# Fitting a nanobody to a Bacteroidota esterase

A glutamate sits in a loop on this Bacteroidota esterase, offering a negative charge just beyond a helix rich in leucine and isoleucine. Together with a neighboring strand, these form the site for our nanobody. Every structure and outcome here comes from computation, with nothing measured in a lab.

The target: MNALCQNTLVSHLGIKVTHLAEGEVLATMPVDDRTRQPMGFLHGGASLAFAETVASIGSLLITDLEAYDIFGTQVSGNHLRSVRSGEVYARASLLHKGRSSHLWDCTISDPRGKLIASIRVVITIVKKR

The starting nanobody: QVQLVESGGGSVQAGGSLRLSCAASGYTLTIIMIAWFRQAPGKGDERVAVIQLGTGSINYADSVKGRFTISQDNAKNTVYLQMNSLKPEDTALYYCASNTVYQPPGSYGNWGQGTQVTVSS

Structure prediction before any mutation:
Amino acid sequence: MNALCQNTLVSHLGIKVTHLAEGEVLATMPVDDRTRQPMGFLHGGASLAFAETVASIGSLLITDLEAYDIFGTQVSGNHLRSVRSGEVYARASLLHKGRSSHLWDCTISDPRGKLIASIRVVITIVKKR
Amino acid sequence: QVQLVESGGGSVQAGGSLRLSCAASGYTLTIIMIAWFRQAPGKGDERVAVIQLGTGSINYADSVKGRFTISQDNAKNTVYLQMNSLKPEDTALYYCASNTVYQPPGSYGNWGQGTQVTVSS
Repeated sequence: MNALCQNTLVSHLGIKVTHLAEGEVLATMPVDDRTRQPMGFLHGGASLAFAETVASIGSLLITDLEAYDIFGTQVSGNHLRSVRSGEVYARASLLHKGRSSHLWDCTISDPRGKLIASIRVVITIVKKR
Repeated sequence: QVQLVESGGGSVQAGGSLRLSCAASGYTLTIIMIAWFRQAPGKGDERVAVIQLGTGSINYADSVKGRFTISQDNAKNTVYLQMNSLKPEDTALYYCASNTVYQPPGSYGNWGQGTQVTVSS
């Protein structure tokens, strides 16, 4: 049963994966009451959570999950444009696949391709006990 | 939504071989692992083989290592379990299960109905 996704931040934010391949993940997130800040714009924190989620999914695909756990350990972003409604689109691109960490570049764009946020994510790879 | 259908089960004498198929359909792009489980009469479920689709990483239960081979055909969204040198203790209902990116690793959210394998002495 997928109970974890039903009651997690990912499900509350409405994140949907649309492409999943080695080194590249595409996803969507709605801009609505779940993700807006009090002034009615997409919350910058929702954008960071979106990027971390998409990068983490990318690292799951390329990590031996029998031997390792993964964790997002750093998320740094620049919020460049506001948006009030519709959907935003994330593209995570793998920049570096290290033994103990993955570095992802994540861009968030509107439907016309305008850059909403530019975010860098570090995923740490930890051997299971 | 992912749906899994097994096929290829049947009866065989000890020392024989069978190939099981697990066909995935629906929203298959999110699948990260497919595993084969078996349930013998009076016993709990045993994961016999798993393949991680992105890395190609494969793991087997000790009870089948060297005799069973898991493989995939991405063009057909199908995972196979080749079972060689079959023994009577391999008799079980065999199922496949999938783990997607929406579940913790090792948590299987979609299960097939199963296909029976019977190995006689």

Numbering runs sequentially along each chain, without an antibody scheme. That glutamate is the target's E66, and it forms a salt bridge with the binder's framework residue R47. In the binding loops, Y27 (CDR1) and Y102 (CDR3) hydrogen-bond to the backbone of target V17, while Q52 (CDR2) bonds to the target backbone at L60, T63 and L65.

Mutations are always in the binder. Each variant is built on, and compared with, the best so far: the working design.

## L29F/T55L

What do larger, greasier side chains do in CDR1 and CDR2? L29 rests on the target's T18 and H19, and T55 on its I62 and T63.

The variant ranks far better and becomes the working design. F29 spreads across target V17, T18 and L20, and L55 lies against T63 and D64, although the binder's Y27 loses its hydrogen bond. A broad ring plausibly covers the strand's nonpolar side chains better, but either mutation could be responsible.

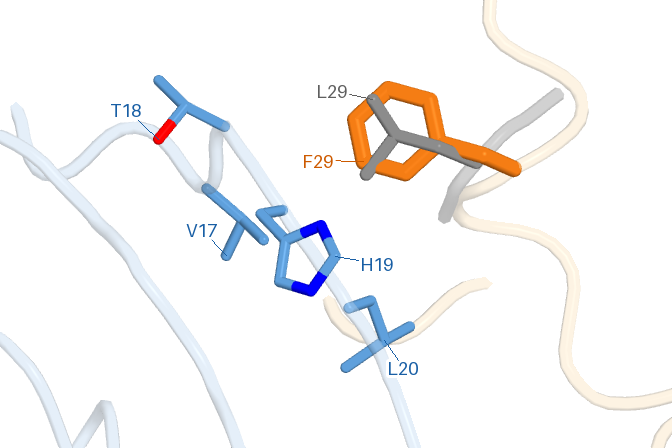
L29F beside target V17, T18, H19 and L20, with the old side chain gray, the new one orange and the target blue. Only one of the repeated predictions is pictured each time, with dashes for its possible hydrogen bonds; the discussion ignores those that don't recur across predictions.

## I32T/Y102L

How does the interface respond to smaller residues in CDR1 and CDR3? I32 touches target L60, while Y102 both packs against and hydrogen-bonds to target V17.

This pair ranks far worse, and no reliable bound structure emerges. Leucine lacks tyrosine's hydroxyl and threonine offers less nonpolar surface than isoleucine, so both losses may matter.

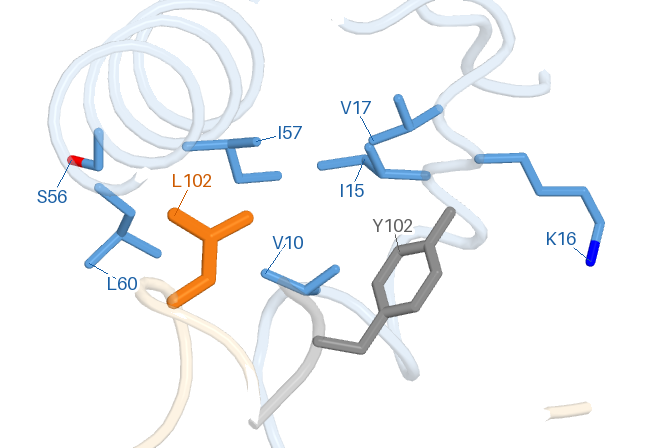
Y102L, overlaid on the earlier design's pose, near target V10, V17, I57 and L60.

## G54Y/S57T

What happens when CDR2 gains a ring and a methyl group? G54 has no consistent contact with the target, and S57 only grazes its D64.

The mutations are predicted to improve binding, and both join the working design. Y54 reaches target L20 and L61, while T57 still just brushes D64. The tyrosine is the likelier contributor, since it covers leucines that glycine cannot reach.

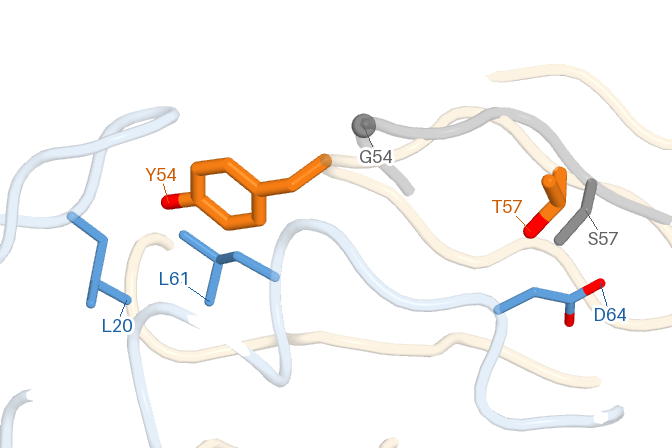
G54Y and S57T with target L20, L61 and D64.

## Y54I/L55H/N59G

How does a broader remodeling of CDR2 fare? Y54 lies on target L20 and L61, L55 now spans I62, T63 and D64, and N59 meets E66.

The result ranks far worse. I54 keeps target L61 but lets go of L20, H55 retains leucine's partners, and G59 makes no lasting contact. Thinner coverage at L20 and E66 may explain the drop.

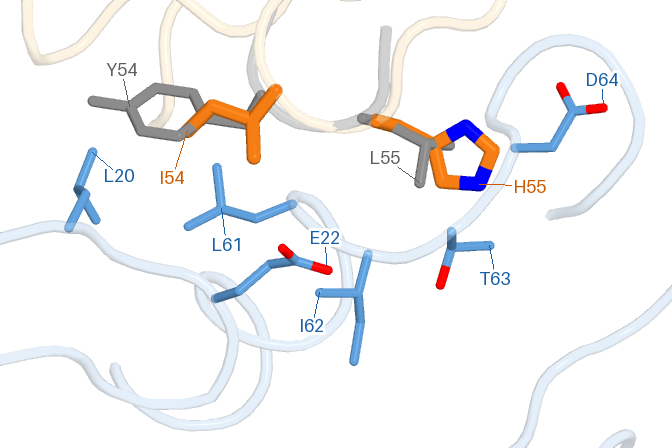
L55H and Y54I among target L20, E22 and L61 through D64.

## Y54W/Y102L

What if one tyrosine grows and another shrinks? Y54 covers target L20 and L61, and Y102 holds target V17.

The exchange is predicted to impair binding. W54 keeps both leucines and adds target A21, but L102 merely skims C5, V17 and I57, with no hydrogen bond. The binder's I32 and Q52 also lose their hold on target L60. Those losses probably outweigh any benefit from tryptophan.

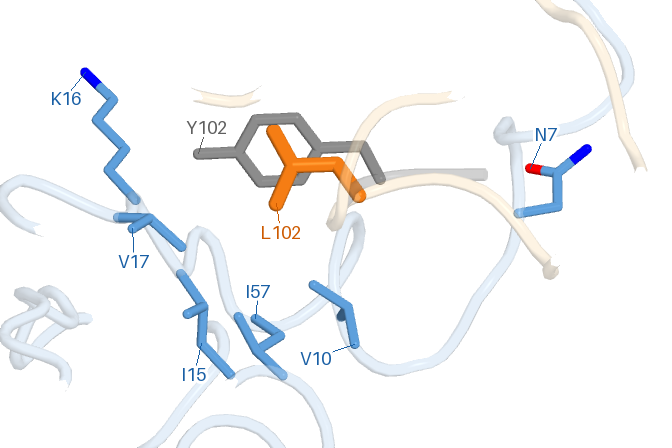
Y102L near target V10, I15, K16, V17 and I57.

## F29Y/Q52Y/P105Q

What comes of changing all three loops together? F29 covers target V17, T18 and L20. Q52 bonds to the target backbone at L60, T63 and L65, and P105 leans on L65.

The variant ranks far worse, and the nanobody settles in a different position. Y29 gains a hydrogen bond to target V17, Y52 gains one to E66, and Q105 moves to L60. The new bonds apparently fail to replace glutamine's backbone network, which suits a compact amide that can both donate and accept.

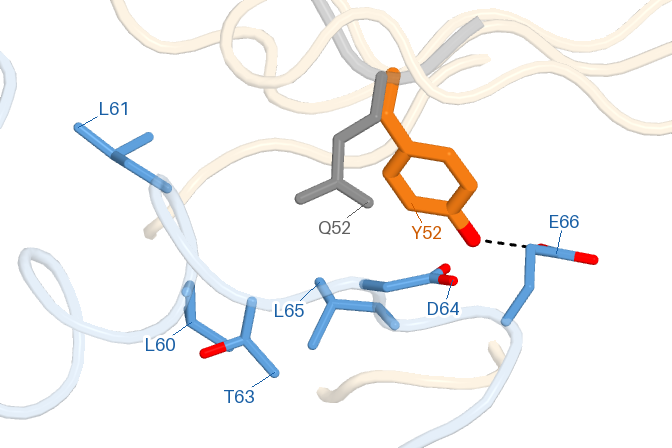
Q52Y alongside the target stretch from L60 to E66.

## Y54F/L55Y/V101R

How does the site take a charge in CDR3 and altered rings in CDR2? V101 sits on target I57, Y54 on L20 and L61, and L55 on I62 through D64.

Predicted binding is much impaired, with no trustworthy placement of the nanobody. Putting long, charged arginine against a hydrophobic helix residue is a plausible cause, though the other mutations cannot be cleared.

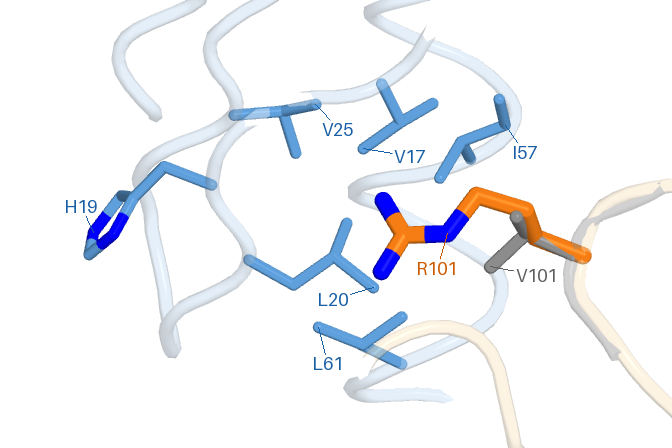
V101R, superimposed on the earlier design's pose, near target V17, L20, I57 and L61.

## Y102S/P104N

What do small polar residues bring to CDR3? Y102 is bonded to target V17, while P104 lightly touches target L4 and N7.

They rank far worse. S102 only brushes target Q6, and N104 finds no regular partner. Serine has a hydroxyl but seems too short to deliver it to V17, and removing proline may also loosen the loop.

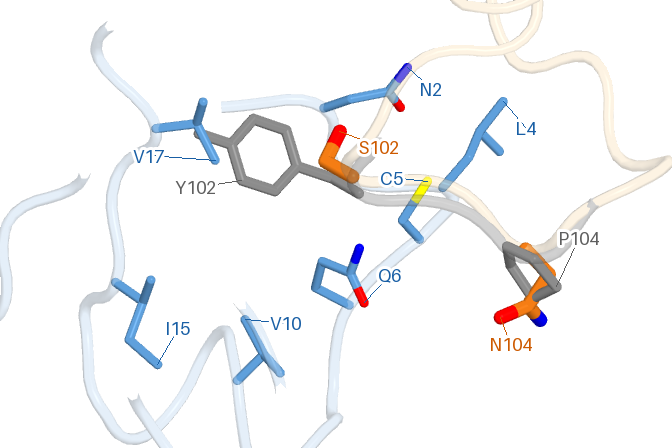
Y102S and P104N with target L4, C5, Q6, V10 and V17.

## F29P/Y54F

How do proline in CDR1 and phenylalanine in CDR2 compare? F29 lies along target V17, T18 and L20, and Y54 spans L20 and L61.

This variant ranks worse. F54 keeps both leucines, whereas P29 hardly reaches L20, and the binder's I32 and M33 slip off target L60 and E66. The lost strand coverage makes proline the stronger suspect.

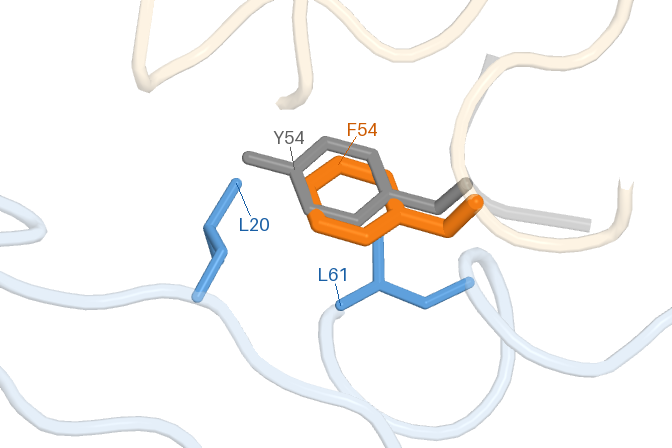
Y54F against target L20 and L61.

## Y102H/P105H

What do two histidines do in CDR3? Y102 packs on target V17 and bonds to its backbone, and P105 rests against target L65.

The pair is predicted to impair binding sharply. Yet H102 preserves both interactions with V17, and H105 touches L60 as well as L65. The contacts do not explain this result.

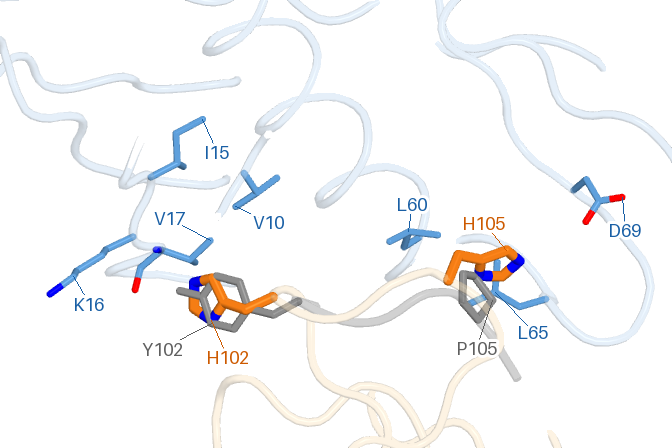
Y102H and P105H near target V10, V17, L60 and L65.

## L55N/Q103G

What follows from a polar residue in CDR2 and a glycine in CDR3? L55 covers target I62 through D64, and Q103 has no persistent partner.

The ranking stays about level, so the working design is retained. N55 hydrogen-bonds to the backbone of target T63, and G103 grazes C5. The binder's Q52 trades its bonds to target L60 and T63 for one to D64. Polar bonding may roughly make up for lost packing along this loop.

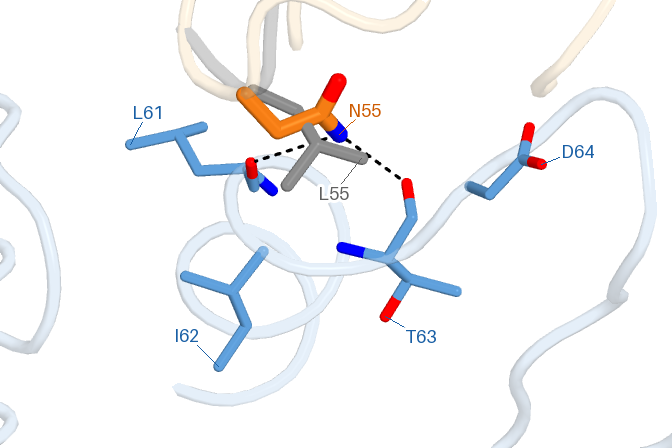
L55N beside target L61, I62, T63 and D64.

## L55V/Y102D

How do a shorter branch and an acid fit? L55 contacts target I62, T63 and D64, while Y102 grips target V17.

Predicted binding falls steeply. V55 keeps I62 and T63, but D102 leaves V17 and only skims target C5. The binder's Y54 also loses target L20. A short, charged side chain probably suits the nonpolar surroundings of V17 poorly.

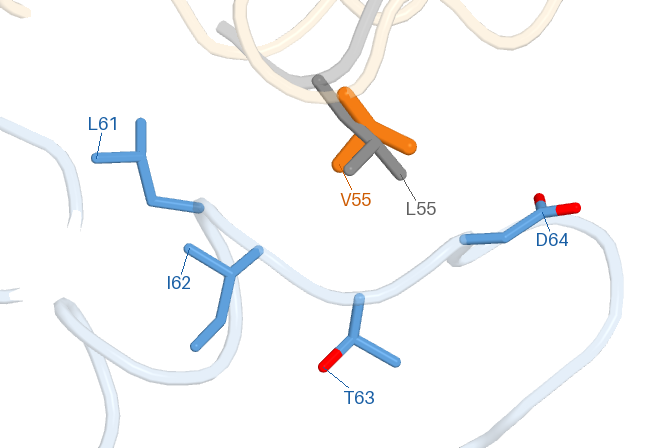
L55V with target L61 through D64.

## F29N/Y54I

What happens when both rings beside target L20 are replaced? F29 also touches the target's V17 and T18, and Y54 its L61.

The variant ranks far worse. N29 makes only glancing contact with T18 and L20, while I54 sits on target E22 and L61. Neither packs firmly on L20, which likely leaves that leucine poorly covered.

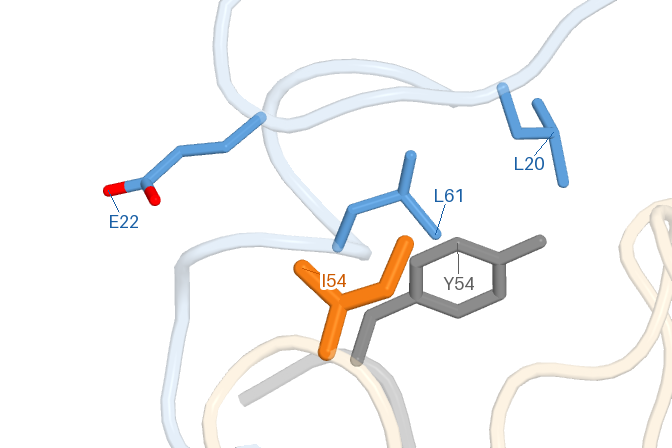
Y54I near target L20, E22 and L61.

## T30I/I58T/N99S

What about positions at the margins? T30 just brushes target L20, and neither I58 nor N99 makes regular contact.

This set ranks better and becomes the working design. The mutated positions touch no more than before, but the binder's Y27 regains its bond to target V17 and F29 adds H19, while I32 leaves L60. A subtle reseating of the loops is possible, though no single mutation can take the credit.

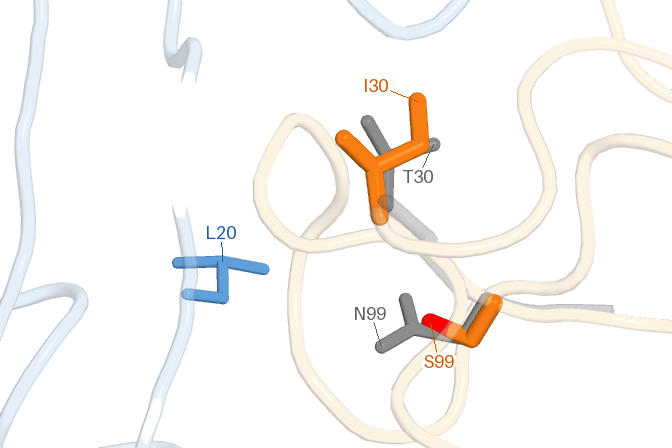
T30I and N99S, with target L20.

## F29Y/Q52K

How do an extra hydroxyl and a positive charge fare? F29 now covers target V17 through L20, and Q52 bonds to the target backbone at L60, T63 and L65.

They are predicted to impair binding severely, leaving no dependable model of the complex. Lysine cannot reproduce glutamine's mix of donor and acceptor. However, both variants that replace Q52 also carry F29Y, so their effects remain entangled.

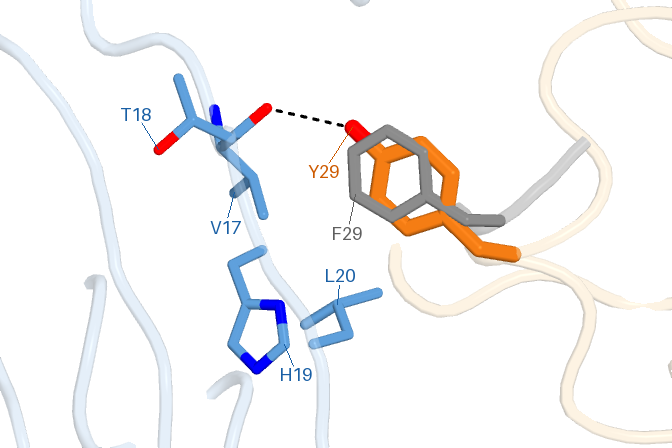
F29Y beside target V17, T18, H19 and L20.

## What this target wants

The best design overall carries L29F/T30I/G54Y/T55L/S57T/I58T/N99S. It ranks far better than the start, and its interface is predicted with confidence.

Its sequence: QVQLVESGGGSVQAGGSLRLSCAASGYTFIIIMIAWFRQAPGKGDERVAVIQLYLGTTNYADSVKGRFTISQDNAKNTVYLQMNSLKPEDTALYYCASSTVYQPPGSYGNWGQGTQVTVSS

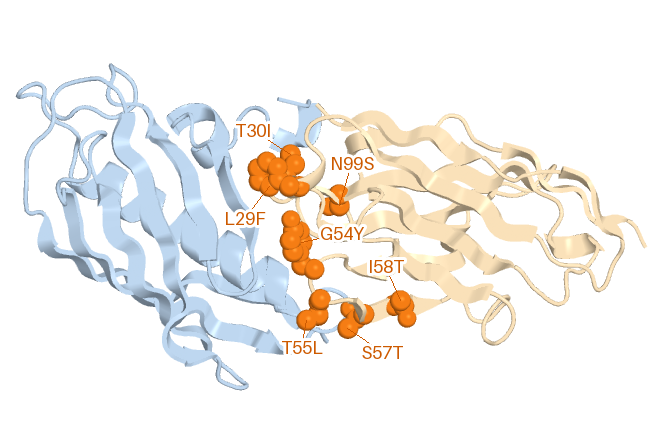
The final complex, with the target pale blue, the binder pale orange and side chains that differ from the start as orange spheres.

The predictions favor aromatic cover for the target's strand and helix: phenylalanine at binder position 29 over V17 through L20, and tyrosine at 54 across L20 and L61. They also favor tyrosine at 102, which in the final model packs on target C5, V10 and V17 and joins the binder's Y27 in bonding to the V17 backbone. Every variant replacing Y102 ranks worse, though each carries another mutation.

Along the target's loop, the preferred design keeps Q52 for backbone hydrogen bonds, with R47, M33 and N59 around target E66. Leucine works at binder position 55, and asparagine appears tolerable alongside Q103G. Compact, nonpolar V101 and P105 suit target I57 and L65.

The predictions argue against giving up the rings at binder positions 29, 54 and 102, putting bulk or charge at 52, or placing a charge at 101 or 102. Extra contacts alone are no guarantee of better predicted binding.